# Designing a minibinder against a nucleotidyltransferase domain

The target is a nucleotidyltransferase domain-containing protein from Desulfovibrionales.

Target sequence: MDTQEALALARDYVYRVKQILDYDSAYLFGSYAAGHQDQYSDVDIGIIVSETDENYLNLMKNLYRIRRELDVRIEPHLYIQGHDPLDFAEYVVKSGIRL

Starting binder sequence: QREREQPRIWKEERKLRELKEELDKVDPGDEPLKRFAKLLRSEIKEVKPKIKAIERRIRRRRNRDEDLKEAALDIKDLLEFLVRMVRRLKRHQR

Co-folded model of the target and the binder:
């Protein structure tokens, strides 16, 4: 799968996520965004949410359900204000392709 | 047979137990990783009763097969998420 195919898949994924989560922004990042992917690479999708009253574990359950229904090569990353202990959202925004 | 149902639920419980043990070996050290490890421990505690509830439903056969399949898939999704998060924490430990 090349970067254009990964972008199409990622856009389909975040469209489906938008039906259940009002996220601020989403990015394709990692190896597919950099063009260094191989057959074992995950499709890394970062989803940024400013604030939510929903339980984090429940949100990740739903993100993994959509992943399972669409393509298990997808790796969803959810970043909520106050729940980014590794400051990874900055990396995703800086290095990713906006979806 | 009874064996096919028990190994399935037993595998999920074993996976969660192994994940907790793996997390207990992590030395979080600093504040970002310490908070992340605490969050993961809390999430594991929330999943355990969900597994037990499904086990009781299967044993009693109180729900429709479709409802039980969906509940089992929810648990698989949560476990896969937790496994990947613990792996991420371990990579950042260094």
């Amino acid at each position: 799968m090349d970067t254009q195919e990964a972008l199409a898949l990622a856009r389909d994924y975040v469209y489906r996520v938008k039906q259940i989560l009002d996220y601020d922004s989403a990015y394709l990042f990692g190896s597919y965004a950099a063009g260094h992917q191989d057959q074992y690479s995950d499709v890394d999708i970062g989803i940024i949410v400013s604030e939510t009253d929903e339980n984090y574990l429940n949100l990740m359950k739903n993100l993994y359900r959509i992943r399972r229904e669409l393509d298990v090569r997808i790796e969803p990353h959810l970043y909520i204000q106050g729940h980014d202990p590794l400051d990874f959202a900055e990396y995703v925004v800086k290095s990713g392709i906006r979806l | 047979q009874r064996e096919r149902e028990q190994p399935r639920i037993w595998k999920e419980e074993r996976k969660l137990r192994e994940l907790k043990e793996e997390l207990d070996k992590v030395d979080p050290g600093d504040e970002p990783l310490k908070r992340f490890a605490k969050l993961l421990r809390s999430e594991i505690k929330e999943v355990k009763p969900k597994i037990k509830a499904i086990e009781r439903r299967i044993r009693r056969r109180r729900n429709r097969d479709e409802d039980l399949k969906e509940a089992a898939l929810d648990i698989k999704d949560l476990l896969e998420f937790l496994v990947r998060m613990v792996r991420r924490l371990k990579r950042h430990q260094r």

Every structure, gain, loss and unchanged result here is a computational estimate, not a measurement.

## 1. What happens with E to N at position 70, E to Y at 80 and R to Y at 88?

Result: The variant ranks far worse than the starting design. On binder helix 3, E80 originally forms a salt bridge with target R67, R88 hydrogen-bonds to target H77, and E70 grazes target R65. Removing three charges may upset this polar face, but the variant cannot be placed reliably.

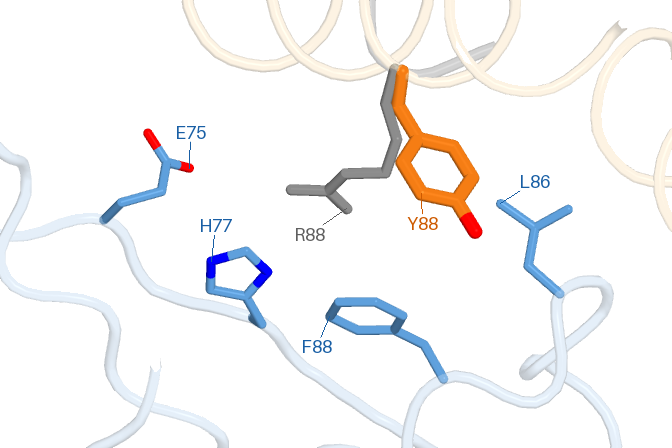
R (gray) to Y (orange) at position 88, overlaid on the earlier pose, with target E75, H77, L86 and F88 in blue. The close-ups each come from a single predicted structure, whose polar contacts are dashed; the text counts only contacts that most of the models share.

## 2. How do P to A at position 32, R to I at 84 and R to A at 88 fare?

Result: They bring a large predicted loss, with no dependable pose. Binder R84, on helix 3, starts out paired with target D42 and E75. Isoleucine cannot form those salt bridges, a plausible cause, although the other edits may contribute.

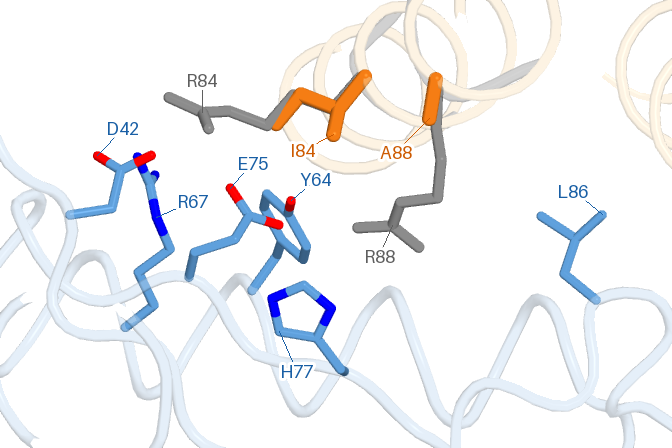
R to I at position 84 and R to A at 88, overlaid on the earlier pose, with target D42, E75 and H77.

## 3. What about E to P at position 43, E to D at 46 and L to Y at 78?

Result: This variant is predicted to bind far more weakly. Binder E43 and L78 both rest against target L57 beforehand; the new contacts are uncertain. Proline may distort helix 2, and tyrosine may crowd the site on helix 3.

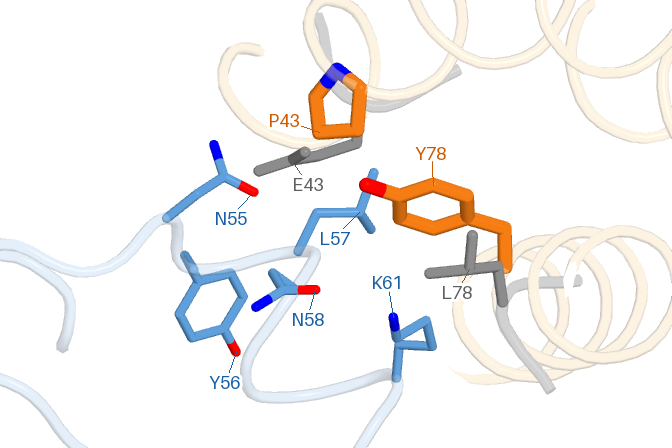
L to Y at position 78 and E to P at 43, overlaid on the earlier pose, with target L57 and K61.

## 4. What follows from W to K at position 10 and R to I at 84?

Result: The pair ranks far worse, and its placement is unresolved. Binder W10, on helix 1, has no lasting target contact, so suspicion falls again on losing the R84 salt bridges. Replacing tryptophan could also disturb the binder's fold.

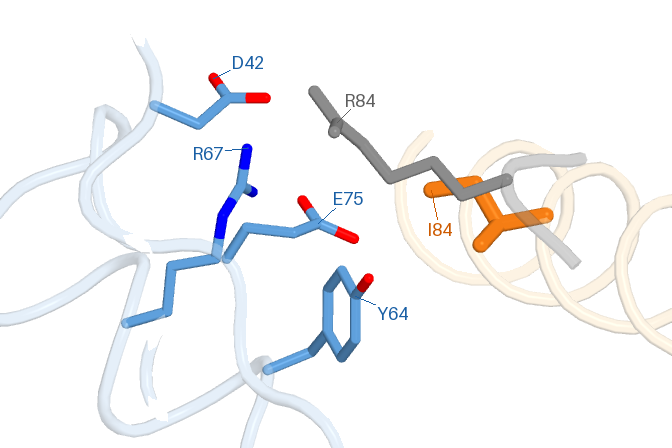
R to I at position 84, with target D42, Y64, R67 and E75.

## 5. How do L to V at position 78, E to V at 80 and F to H at 81 compare?

Result: The ranking is about the same, so the starting design stays. Binder F81 lies against target Y56, L57, M60 and Y64; histidine keeps all but L57 and adds a hydrogen bond to Y56. The valines give up most of their predecessors' contacts, so gains and losses may cancel.

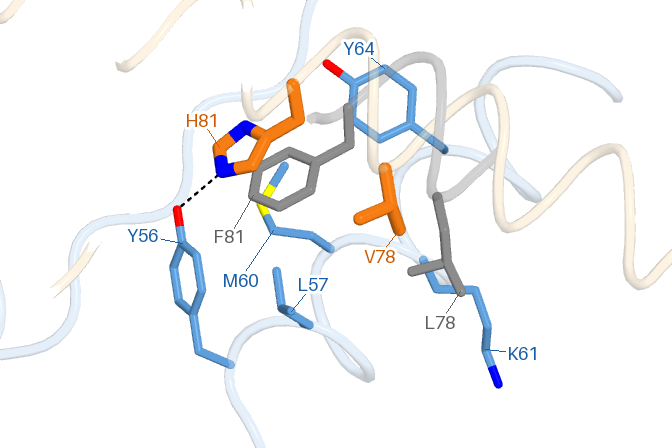
F to H at position 81 and L to V at 78, with target Y56, L57, M60, K61 and Y64.

## 6. What does K to Q at position 34 do?

Result: It ranks better, giving a new best design so far. Neither side chain at this helix 2 position steadily touches the target. Elsewhere, binder F36 gains packing against target F88, while binder E80 loses its salt bridge. These contacts do not clearly explain the gain.

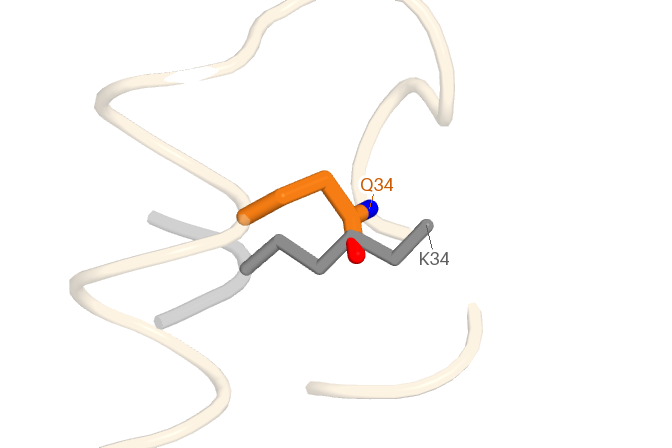
K to Q at position 34, with no target residue near enough to draw.

## 7. What comes of L to Q at position 39, D to Y at 77 and F to W at 81?

Result: The edits are predicted to impair binding severely. Beforehand, binder L39 touches the target loop at H83 and P85, and binder D77 pairs with target R68. Tryptophan may be too bulky for the site beside target M60 and Y64, though no trustworthy pose is available to check this.

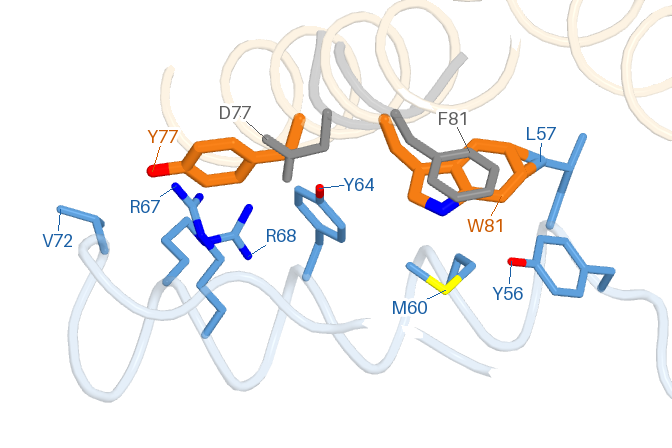
F to W at position 81 and D to Y at 77, with target Y56, M60, Y64 and R68.

## 8. How about L to Q at position 73 and L to Y at 78?

Result: The predicted loss is large, and the binder's position is unclear. In the best design so far, binder L73 leans on target R68 and binder L78 on target K61. Both variants with tyrosine at 78 fare badly, suggesting limited room, although neither isolates that edit.

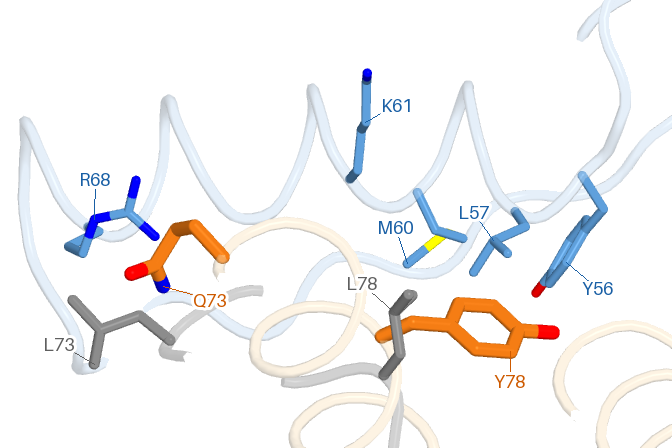
L to Y at position 78 and L to Q at 73, with target L57, K61 and R68.

## 9. What happens with L to I at position 39, E to D at 46 and L to Q at 73?

Result: The variant ranks worse. Binder I39 loses the packing against target H83 and P85. The shorter binder D46 gives up a hydrogen bond to target N55 and contact with L57. Binder Q73 still meets target R68, so the helix 2 edits look more likely to be responsible.

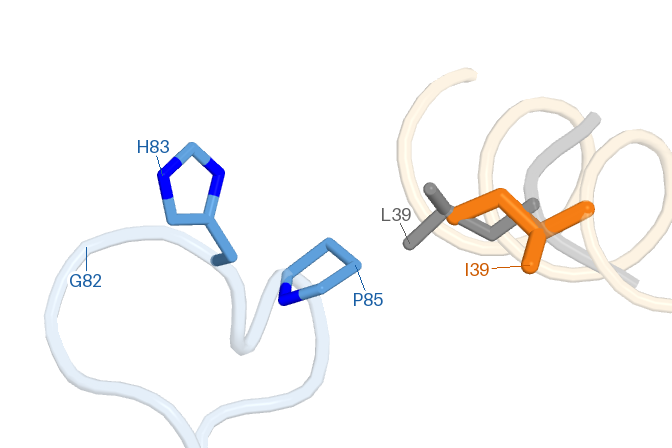
L to I at position 39, with target G82, H83 and P85.

## 10. What is the effect of D to T at position 74 and D to E at 77?

Result: Binding is predicted to be much weaker, with no convincing arrangement of the complex. Before the edits, binder D74 forms salt bridges with target R65 and R68, and binder D77 also pairs with R68. Removing one charge and moving the other outward may spoil this match.

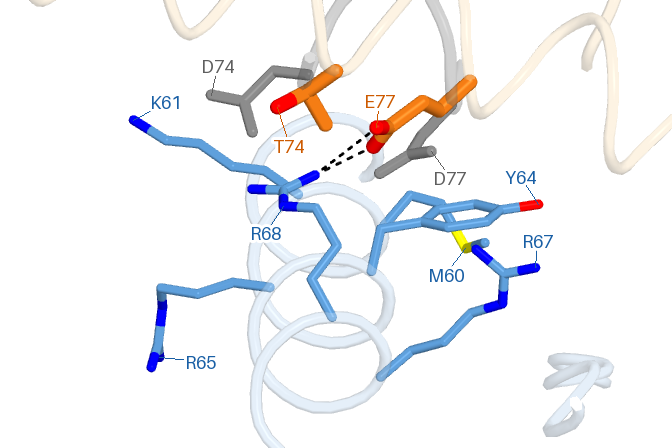
D to E at position 77 and D to T at 74, with target K61, Y64, R65 and R68.

## 11. Where do E to N at position 43 and F to H at 81 lead?

Result: They yield a predicted gain, and both are carried forward. Binder H81 keeps the packing against target M60 and Y64 while hydrogen-bonding to Y56 and Y64, which phenylalanine's ring cannot do. Binder N43 retains contact with target L57 but not Y56. A polar ring seems to suit the tyrosines, though either edit could drive the gain.

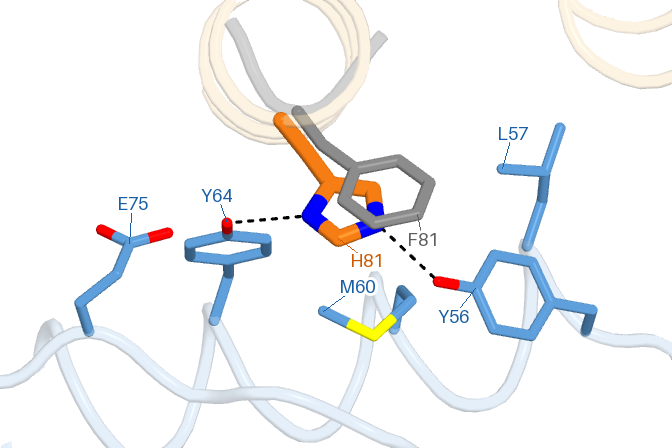
F to H at position 81, with target Y56, L57, M60 and Y64.

## 12. How do N to Y at position 43, D to Y at 77 and H to V at 81 fare?

Result: Predicted binding is essentially unchanged, and the edits are not kept. Binder V81 touches target Y56 and Y64 without hydrogen bonds, and binder Y77 trades salt bridges for a hydrogen bond to target R67. New packing of binder Y43 and M85 against target Y56 may compensate.

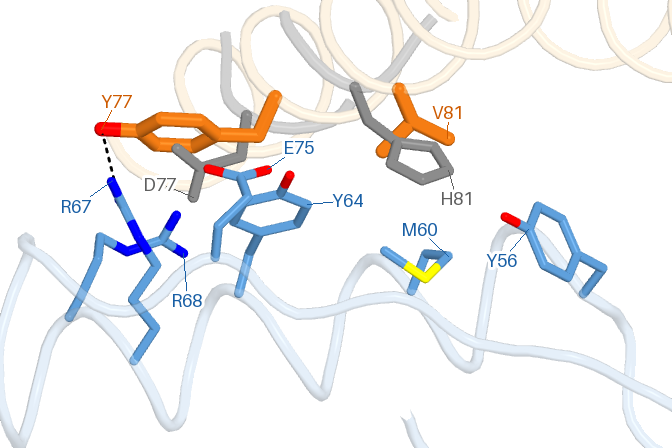
H to V at position 81 and D to Y at 77, with target Y56, Y64, R67 and R68.

## 13. What about E to R at position 46, E to D at 70 and R to A at 84?

Result: This combination ranks worse. Binder R46 loses the hydrogen bond to target N55, binder D70 falls short of salt bridges with target R65 and R68, and binder A84 cannot pair with target D42 and E75. Any of these could account for the decline.

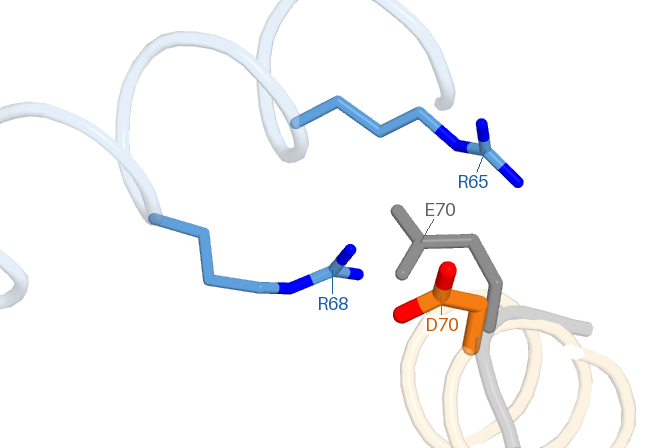
E to D at position 70, with target R65 and R68.

## 14. What follows from P to M at position 32, L to Y at 73 and M to I at 85?

Result: The variant is predicted to bind more weakly. Binder M32 now rests on target P85, but binder R35 loses its contact there, perhaps displaced. Binder Y73 preserves packing against target R68, while binder R88 loses its hydrogen bond to target H77. No single cause stands out.

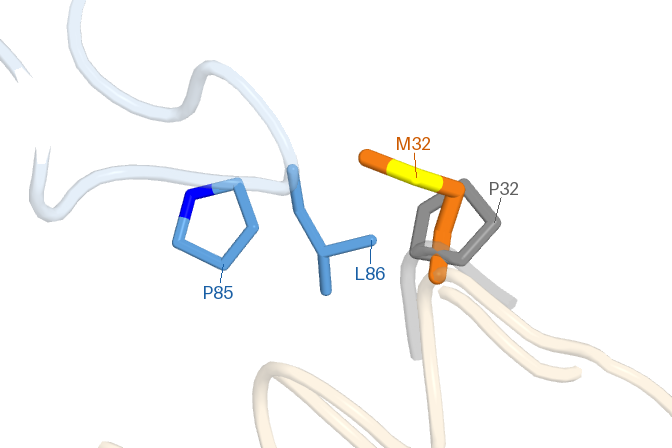
P to M at position 32, with target P85 and L86.

## 15. What comes of P to G at position 32, L to E at 33 and E to H at 80?

Result: These edits are predicted to improve binding and join the best design so far. Binder E80 has no stable contact by this stage, whereas H80 lies against target Y64 and E75 and hydrogen-bonds to E75. Replacing an acid near that target acid may outweigh the packing that binder E33 gives up at target L86. Binder G32 remains peripheral.

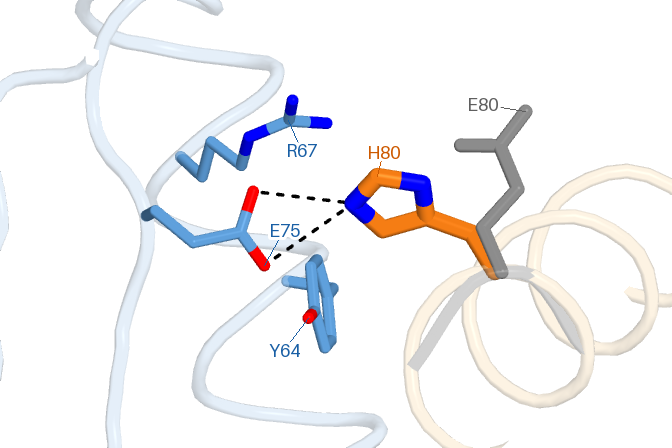
E to H at position 80, with target Y64, R67 and E75.

## 16. How do L to Q at position 39, E to Q at 46 and R to A at 88 compare?

Result: The variant ranks better, and all three edits are kept. Binder Q39 still touches target P85 and adds a hydrogen bond to the backbone of H83, a possible source of the gain. Binder Q46 preserves the contacts with target N55 and L57, and binder A88, like the arginine it replaces, meets target F88.

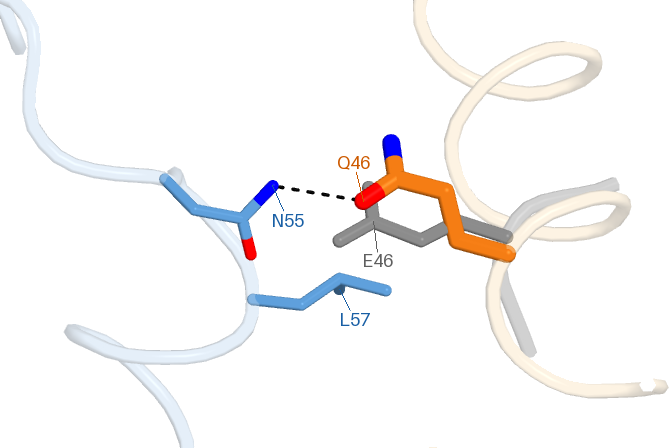
E to Q at position 46, with target N55 and L57.

## 17. What happens with R to I at position 84 and M to L at 85?

Result: A large predicted loss follows, leaving no reliable pose. Binder M85 has no persistent target contact, whereas binder R84 bridges target D42 and E75. Losing that positive charge is the likelier explanation.

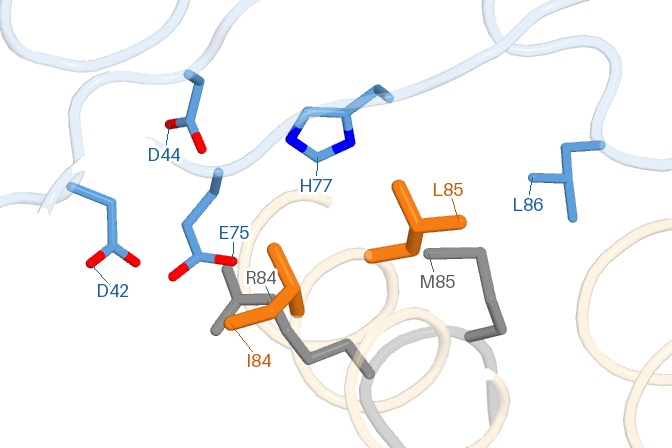
R to I at position 84 and M to L at 85, with target D42, D44, E75 and H77.

## The overall best design

Variant 16 is the overall best and ranks far better than the start, with a confidently predicted interface. It carries G32, E33, Q34, Q39, N43 and Q46 on helix 2, and H80, H81 and A88 on helix 3.

Final binder sequence: QREREQPRIWKEERKLRELKEELDKVDPGDEGEQRFAKQLRSNIKQVKPKIKAIERRIRRRRNRDEDLKEAALDIKDLLHHLVRMVRALKRHQR

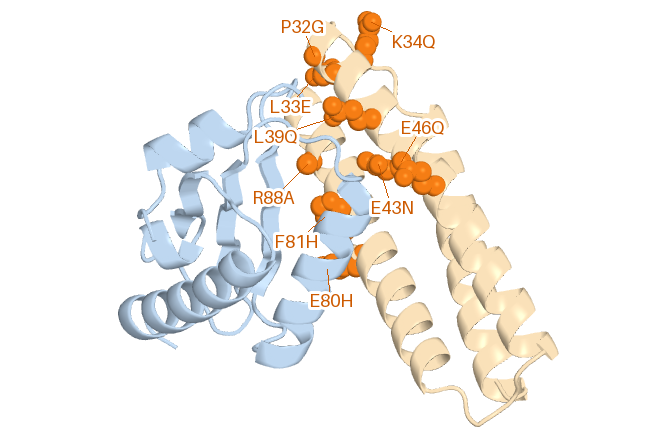
The final complex, with the target pale blue, the binder pale orange and side chains that differ from the start as orange spheres.

## What this target wants from a binder

Because most edits come in groups, these preferences are inferences. On binder helix 3, the predictions favor complementary charges: arginine at 84 facing target D42 and E75, and acids at 70, 74 and 77 facing the target's R65 and R68 patch. Between them, they favor leucine at 78 against target L57, M60 and K61, and histidines at 80 and 81 that combine packing with hydrogen bonds to target E75, Y56 and Y64. There is some latitude, since valine at 78 or 81 and tyrosine at 77 appear in neutral variants.

On binder helix 2, the predictions favor neutral amides: Q39 at the target H83 backbone, N43 beside target L57, and Q46 reaching target N55. Binder F36 supplies aromatic packing against target P85, L86 and F88. Binder Q34, the only edit tested alone, helps without steady contact.

The predictions argue against replacing binder R84, as every variant lacking it ranks worse. They also suggest avoiding tyrosine at 78, tryptophan at 81, proline at 43 and loss of the acid at 74. Even conservative edits deserve care: isoleucine at 39 and aspartate at 46 or 70 all give up modelled contacts.